Antibody Fv design against RNA polymerase subunit Rpo11

The target is Rpo11, a subunit of DNA-directed RNA polymerase from Candidatus Parvarchaeota, possibly represented here by a single domain. The site spans two loops carrying aspartates and the helices beside them, one of which presents a row of lysines.

Target sequence: MMEIKVLEKEDSSIKFRVQGGTQSVLNLIKEEADSFDNVTFAGFVMEHPLEKSSIFVIKTDGKDAEKTLKKIIEKTESDLKEAKKELNALFK

Starting antibody Fv: VH: QVQLQESGPGLVKPSETLSLTCTVSGYFSVSSRSWGWIRQPPGKGLEWIGSISRSGITYYNPSLKTRVTISVDTSKNQFSLKLSSVTAADTAVYYCARINLDTDYSSGYLYFNLRIWGQGTMVTVSS VL: QSALTQPPSASGSPGQSVTISCTGTSSDVGSLDYVSWYQQHPGKAPKLMIYEADLQPSGVPDRFSGSKSGNTASLTVSGLQAEDEADYYCSSNGSSGNLVFGGGTKLTVL

Structure prediction before any mutation:
Amino acid sequence: MMEIKVLEKEDSSIKFRVQGGTQSVLNLIKEEADSFDNVTFAGFVMEHPLEKSSIFVIKTDGKDAEKTLKKIIEKTESDLKEAKKELNALFK
Amino acid sequence: QVQLQESGPGLVKPSETLSLTCTVSGYFSVSSRSWGWIRQPPGKGLEWIGSISRSGITYYNPSLKTRVTISVDTSKNQFSLKLSSVTAADTAVYYCARINLDTDYSSGYLYFNLRIWGQGTMVTVSS
Amino acid sequence: QSALTQPPSASGSPGQSVTISCTGTSSDVGSLDYVSWYQQHPGKAPKLMIYEADLQPSGVPDRFSGSKSGNTASLTVSGLQAEDEADYYCSSNGSSGNLVFGGGTKLTVL
């Protein structure tokens, strides 16, 4: 089970820990974040590789870091729902 | 950091095509962001001309749509505006801008703001 | 035709607060949740001050704030300073993604 804990929250920056995330999942979140015009930095470092603990940082060009993280999650959910819909259509 | 500079002829004859280029510096590639063009007739308000998303989708002001083309040249790190069949009403200061374009995924509503503006260039349409 | 109506002028004394309104009058405006505000000094390019009704770009002072209620978005400039004297434009997107500006408000610092 993957868990997320916000460590620092500022107007234009949000730092959070991802527990139980694989590198593939962390890269997915980074790629989704990088698709936003207002995101100036998105990246992570493996804090404890054997314990699957990573620190993620997202920075924005405005005072909207928390709202932007929510948008990133909404976009990720939307993209996955779209992929599921397309796959279901192919297998009917 | 990011700097935008408009360039092009300051004088254009009626019925000809107005052609402007915006040179982007401080970014790796013009294709990594979204861009827009805005104009302001002397002593008047702002008018949005059009925008182009990082994926190449263009959005044009309906009142100008038949005359406007916005394009990107990644090799020169530039984007451009062409406005055909100009008249004196097209005399204005023309601005290029970097935009933050987004979609509300629950409603599909598209919105953007003009985050960074160029200095502007005056274009006069006259014989 | 602009679907966003602004007063043509506003004024205040140094240290006071001034509010500039932006009223949507057409369904073509879309949502006031996405109103932006731009400041323009004479001879200069506009500068984004507020977006998405109440958010600020990095580097914009907190004394510039935005709000909305009903069909009206508002820009409030608190602690008014001489350099705040400028033209202010609101904008919003229509349902088809076209950007619409208000007519502008000239703010005078007395």
């Amino acid at each position: 089970m993957m868990e997320i804990k916000v460590l620092e929250k500022e107007d234009s920056s949000i730092k959070f820990r991802v527990q139980g995330g694989t590198q593939s999942v962390l890269n997915l979140i980074k790629e989704e974040a990088d698709s936003f015009d207002n995101v100036t930095f998105a990246g992570f470092v493996m804090e404890h590789p054997l314990e699957k603990s990573s620190i993620f940082v997202i920075k924005t060009d405005g005072k909207d870091a928390e709202k932007t993280l929510k948008k990133i999650i909404e976009k990720t959910e939307s993209d996955l729902k779209e992929a599921k819909k397309e796959l279901n259509a192919l297998f009917k | 950091q990011v700097q935008l500079q408009e360039s092009g002829p300051g004088l254009v004859k009626p019925s000809e095509t107005l052609s402007l280029t915006c040179t982007v510096s401080g970014y790796f590639s013009v294709s990594s962001r979204s861009w827009g063009w805005i104009r302001q007739p002397p002593g008047k308000g702002l008018e949005w001309i059009g925008s182009i998303s990082r994926s190449g989708i263009t959005y044009y002001n309906p009142s100008l749509k038949t005359r406007v083309t916005i394009s990107v040249d990644t090799s020169k790190n530039q984007f451009s505006l062409k406005l055909s069949s100009v008249t004196a009403a097209d005399t204005a200061v023309y601005y290029c801008a970097r935009i933050n374009l987004d979609t509300d995924y629950s409603s599909g509503y598209l919105y953007f703001n003009l985050r960074i503006w160029g200095q502007g260039t005056m274009v006069t349409v006259s014989s | 035709q602009s679907a966003l109506t602004q007063p043509p002028s506003a004024s205040g004394s140094p240290g006071q607060s001034v509010t500039i309104s932006c009223t949507g009058t057409s369904s073509d405006v879309g949502s006031l949740d996405y109103v932006s505000w731009y400041q323009q000094h004479p001879g200069k390019a506009p500068k984004l001050m507020i977006y998405e009704a109440d958010l600020q770009p990095s580097g914009v002072p907190d004394r510039f704030s935005g709000s909305k209620s009903g069909n009206t978005a508002s820009l409030t400039v608190s602690g008014l300073q001489a350099e705040d004297e400028a033209d202010y434009y609101c904008s919003s997107n229509g349902s088809s993604g076209n950007l619409v500006f208000g007519g502008g408000t000239k703010l005078t610092v007395l």

HC and LC mark the binder's heavy and light chains, each numbered sequentially as shown. Nothing here is measured experimentally; all structures and binding effects are computational predictions.

In the starting model, the HC loops gather around target Asp37 and Asp61 and extend to the helix bearing Lys71 and Lys75. The LC, through CDR-L2 and the nearby framework, follows the target loop from Asp61 to Asp64. This design is the first running best.

In round 1, HC Y111G/R115K is predicted to weaken binding greatly. In the running best, HC Tyr111 hydrogen-bonds to target Lys71, while HC Arg115, also in CDR-H3, lies against target Asp61, forming a salt bridge and a hydrogen bond to its backbone. The variant cannot be placed reliably on the target. Glycine removes a side chain, and lysine keeps the charge without arginine's broad array of hydrogen-bond donors, so either loss could be responsible. Neither change is kept.

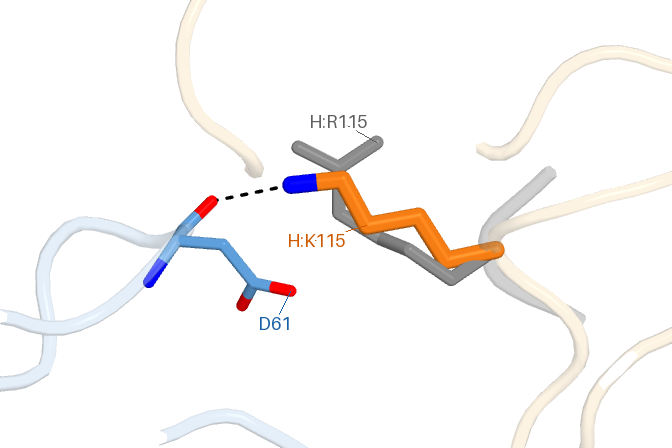
HC R115K near target Asp61, with the old side chain in gray, the new one in orange and the target in blue. In every panel, a dashed line is a polar contact in that particular model; the text follows the consensus of the predictions, so the two can differ.

For round 2, the modeled complex suggests that LC G94L leaves binding about the same as in the running best. This CDR-L3 position makes no lasting contact with the target as either glycine or leucine, so the added hydrophobic bulk probably has nothing to rest against. The glycine stays.

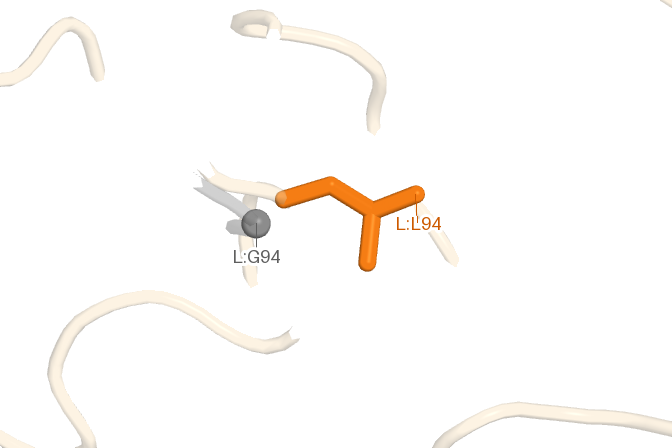
LC G94L, with no target residue near enough to be drawn.

After HC Y105W/Y111W in round 3, the binder is expected to hold the target more loosely than the running best does. In CDR-H3, HC Tyr105 rests against target Lys75, and tryptophan keeps that contact while also reaching target Phe36. However, HC Asp102 loses its own packing against Phe36, and HC Trp111 offers no steady contact in place of the hydrogen bond to target Lys71. The extra aromatic surface apparently fails to repay these losses, and the pair is dropped.

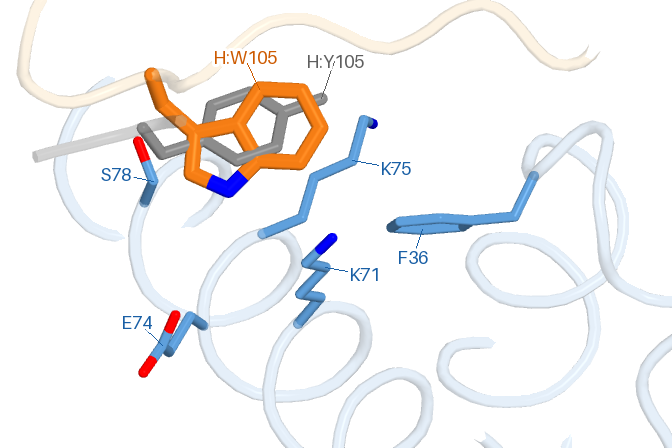
HC Y105W with target Phe36, Lys71, Glu74, Lys75 and Ser78.

In round 4, LC Y51I/P57M is very harmful to predicted binding. The framework residue LC Tyr51 lies against target Asp64 and hydrogen-bonds to it, while LC Pro57 in CDR-L2 only grazes target Asp61, Gly62 and Lys63. No dependable bound arrangement emerges for the variant. Isoleucine lacks the ring and its reach, and removing proline may loosen a loop that pairs with the target backbone, but these effects cannot be separated. The starting design stands.

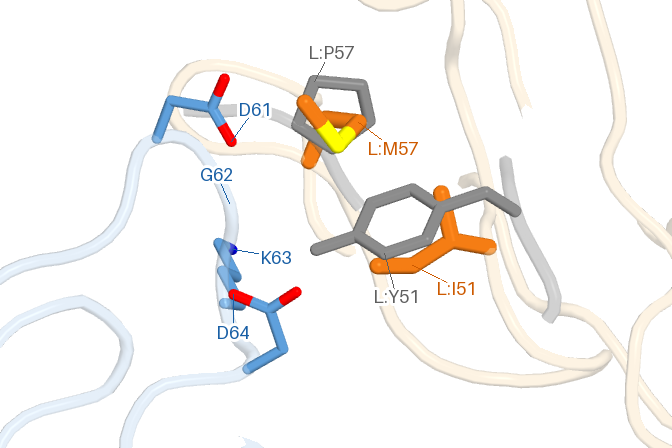
LC Y51I/P57M beside target Asp61, Gly62, Lys63 and Asp64.

In round 5, HC N100R/Y105S sharply weakens computed binding. HC Asn100 in CDR-H3 sits between the two target loops, touching Asp37 and Asn38 and hydrogen-bonding to Asp61. The variant's placement is too uncertain to read new contacts. Arginine complements the local charge but may be too large for this space, and serine is probably too short to replace HC Tyr105 against target Lys75. Both changes are discarded.

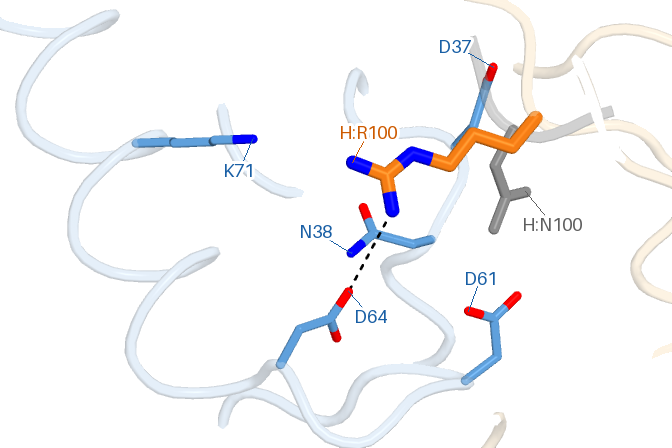
HC N100R among target Asp37, Asn38, Asp61, Asp64 and Lys71.

For round 6, modeling suggests that HC N100F/Y105K greatly loosens binding relative to the running best. Again there is no trustworthy complex. Phenylalanine cannot reproduce the hydrogen bond from HC Asn100 to target Asp61 and would put a nonpolar ring among polar groups. Together with round 5, this hints that HC position 100 suits a small polar residue, although both rounds also alter HC position 105. The running best is unchanged.

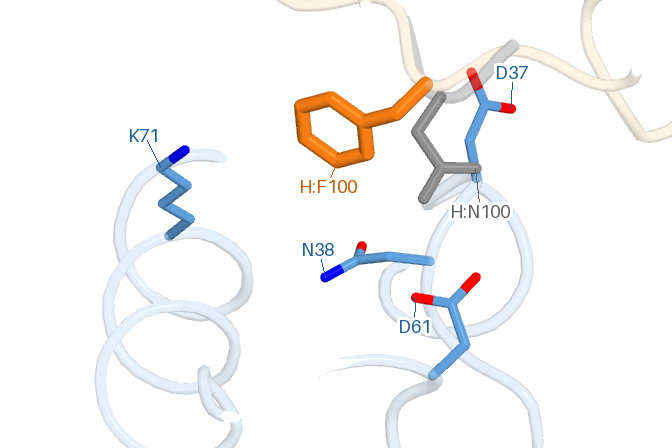
HC N100F among target Asp37, Asn38, Asp61 and Lys71.

After HC R98Q/LC Y51H in round 7, the binder is predicted to hold the target far more loosely than the running best does. HC Arg98 in CDR-H3 forms a salt bridge with target Asp61, which neutral glutamine cannot do. Histidine is smaller than LC Tyr51 and may meet target Asp64 less well. These remain inferences, since the variant finds no convincing position on the target, and neither change is carried forward.

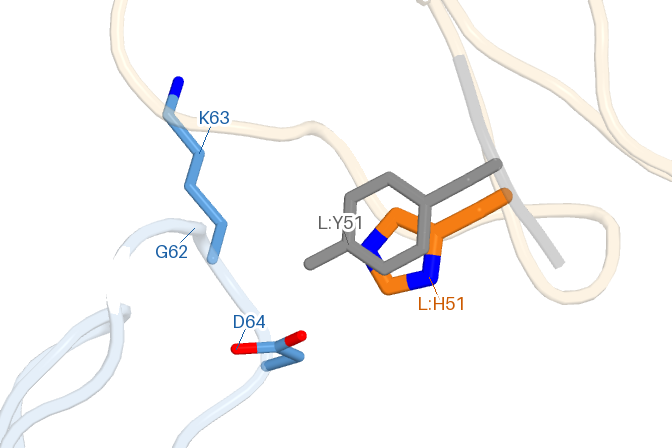
LC Y51H beside target Gly62, Lys63 and Asp64.

In round 8, HC Y105R is beneficial for predicted binding. Arginine lies against target Lys75 as the tyrosine does, but it also brings two positive charges close together, so these contacts do not readily explain the gain. One possibility is that its long, flexible side chain preserves the packing while the tip finds polar partners; models of a later design show it hydrogen-bonding to target Ser78. HC Y105R enters the running best.

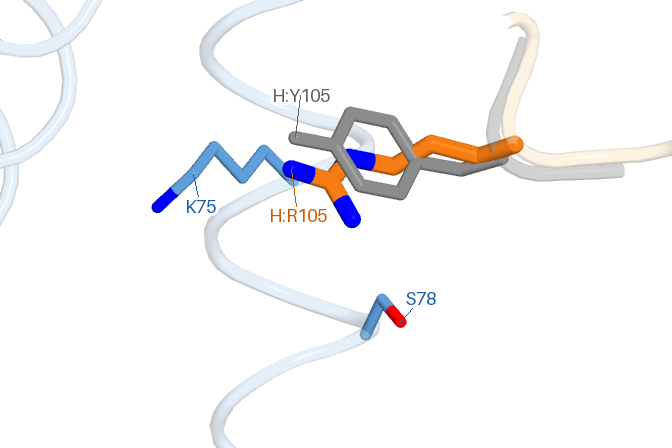
HC Y105R beside target Lys75 and Ser78.

In round 9, HC R105S weakens predicted binding. Serine removes the like-charge pairing with target Lys75, but it also gives up the packing and makes no persistent contact of its own. Because this change is tested alone, it suggests that reaching the helix is worth more than relieving the repulsion. HC Arg105 stays.

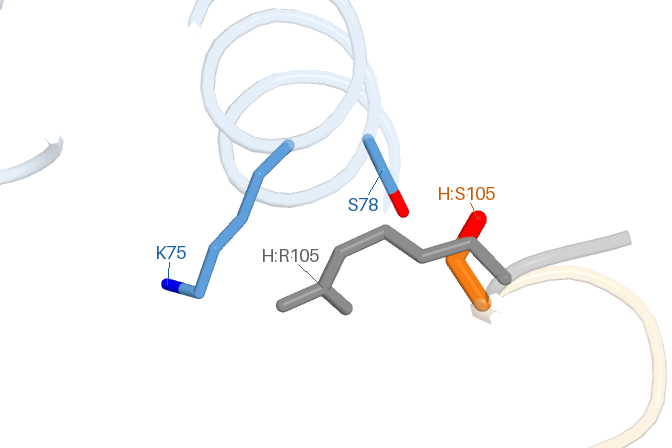
HC R105S beside target Lys75 and Ser78.

For round 10, the model suggests that HC S34T/R54L loosens binding greatly compared with the running best. HC Ser34 in CDR-H1 hydrogen-bonds to target Asp37. HC Arg54 in CDR-H2 forms a salt bridge with the same aspartate, touches target Ser35 and hydrogen-bonds to the backbone of target Asp34. The variant has no reliable placement. Leucine can supply none of these polar interactions, while threonine keeps a hydroxyl but adds a methyl group that might crowd the site. The pair is set aside.

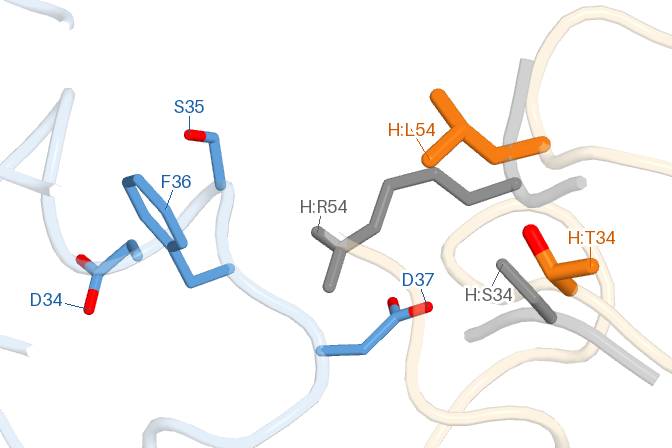
HC S34T/R54L laid onto the earlier design's pose, with target Asp34, Ser35, Phe36 and Asp37.

After HC R33I in round 11, the binder's computed hold on the target is far looser than that of the running best. There, HC Arg33 in CDR-H1 only brushes target Asp37 and Val39, which hardly explains so large a loss, and the variant gives no credible complex to inspect. The arginine does hydrogen-bond to the target Val39 backbone in the starting model, and its charge may help near this acidic loop. Isoleucine offers neither feature and is not kept.

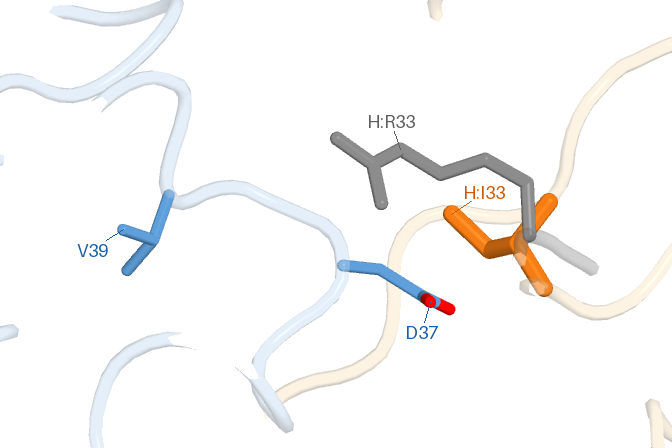
HC R33I laid onto the earlier design's pose, with target Asp37 and Val39.

In round 12, LC Y51F/S58V is beneficial for modeled binding. LC Phe51 gives up the hydrogen bond to target Asp64 but still lies against it and now also meets target Gly62. In CDR-L2, LC Val58 loses serine's hydrogen bonds to target Ser12 and the Asp61 backbone, retains the backbone-to-backbone bond with Asp61, and packs against Asp61 and Gly62. LC Glu52 also ends up near the like-charged target Asp64. Better nonpolar packing plausibly outweighs these costs, though neither change can be credited alone. Both join HC Y105R in the running best.

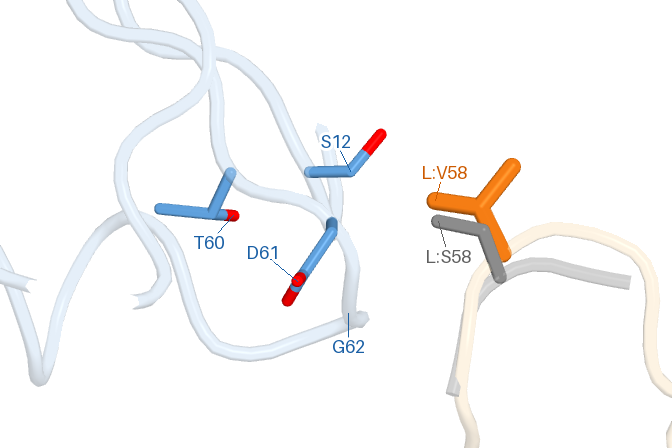
LC S58V with target Ser12, Thr60, Asp61 and Gly62.

In round 13, HC R98F/L101I is predicted to weaken binding severely. In the running best, HC Arg98 links the two target loops through a salt bridge to Asp61 and a hydrogen bond to the Asp37 backbone, while the backbone of HC Leu101 bonds to target Asp37. How the variant would sit is unresolved. Phenylalanine removes the charge, as glutamine does in round 7, and isoleucine's branching near the backbone may disturb CDR-H3. Neither change is retained.

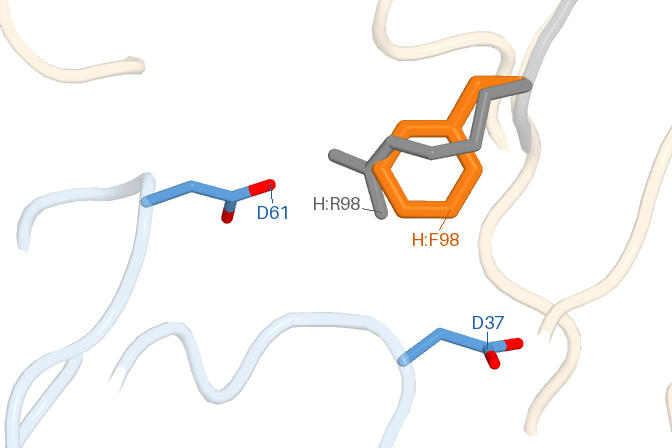
HC R98F near target Asp37 and Asp61.

For round 14, the modeled complex suggests that HC R105A/LC F51A makes binding much looser than in the running best. HC Arg105 lies along target Lys75 and hydrogen-bonds to Ser78, and LC Phe51 covers target Gly62 and Asp64; neither alanine maintains a contact. LC Leu55 now meets target Lys63 and Asp64, but LC Glu52 loses its salt bridge to target Lys71. Removing both large side chains seems to shift the interface as well as strip its packing. The pair is dropped.

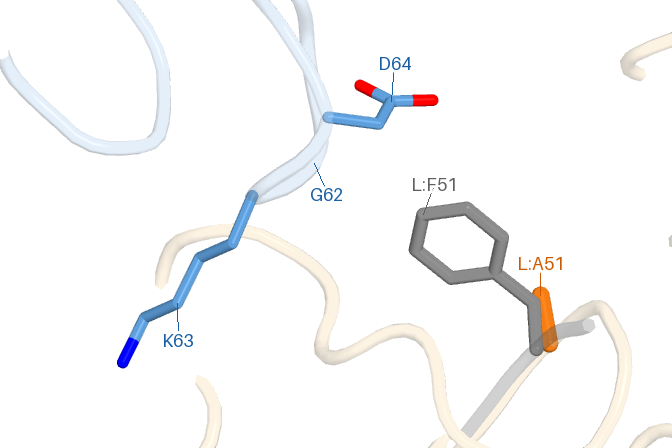
LC F51A beside target Gly62, Lys63 and Asp64.

After HC D102M in round 15, the binder is expected to grip the target less tightly than the running best does. HC Asp102 in CDR-H3 forms a salt bridge with target Lys71, whereas methionine only skims that lysine and target Asn38. The likely cost is a charge pair lost with little packing in return, and the aspartate stays.

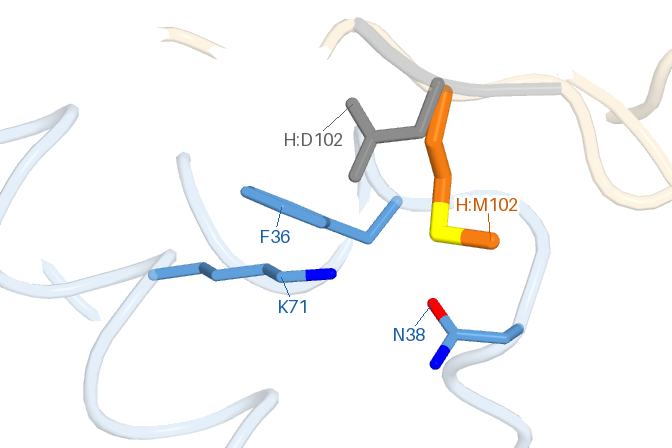
HC D102M with target Phe36, Asn38 and Lys71.

The overall best design carries HC Y105R and LC Y51F/S58V. Its predicted binding is far better than that of the starting design, and its interface is modeled with moderate confidence.

Final sequence: VH: QVQLQESGPGLVKPSETLSLTCTVSGYFSVSSRSWGWIRQPPGKGLEWIGSISRSGITYYNPSLKTRVTISVDTSKNQFSLKLSSVTAADTAVYYCARINLDTDRSSGYLYFNLRIWGQGTMVTVSS VL: QSALTQPPSASGSPGQSVTISCTGTSSDVGSLDYVSWYQQHPGKAPKLMIFEADLQPVGVPDRFSGSKSGNTASLTVSGLQAEDEADYYCSSNGSSGNLVFGGGTKLTVL

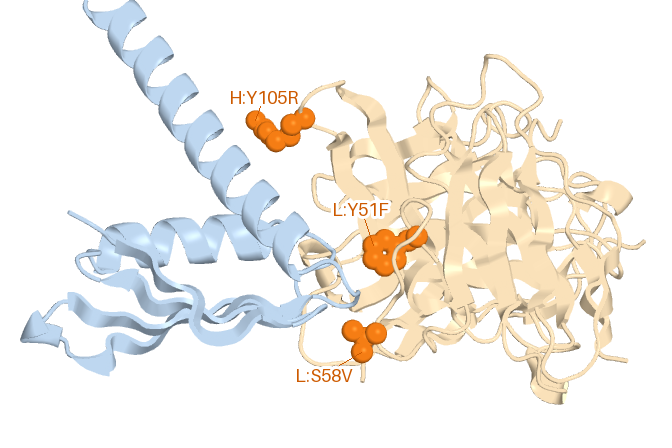
The whole final complex, with the target in pale blue, the binder in pale orange and the side chains that differ from the start as orange spheres.

The predictions favor a binder that surrounds target Asp37 and Asp61 with positive charge and hydrogen-bond donors: arginines at HC positions 33, 54, 98 and 115, alongside the compact polar HC Ser34 and Asn100. Only HC Arg33 is tested alone, so the case for the others rests on contacts and paired changes. Along the target helix, the models favor HC Asp102 opposite Lys71, supported by the HC Tyr111 hydroxyl and by LC Glu52, which also pairs with target Lys67. At HC position 105, arginine fares better than tyrosine or serine, despite the neighboring target Lys75.

Over the target loop from Asp61 to Asp64, the predictions favor nonpolar packing from LC Phe51 and Val58 together, with the backbone hydrogen bonds of LC Gln56 and Val58 intact. They argue against replacing the interface's arginines or HC Asp102 with hydrophobic residues and, less directly, against adding bulk at HC position 100 or shrinking the ring at LC position 51.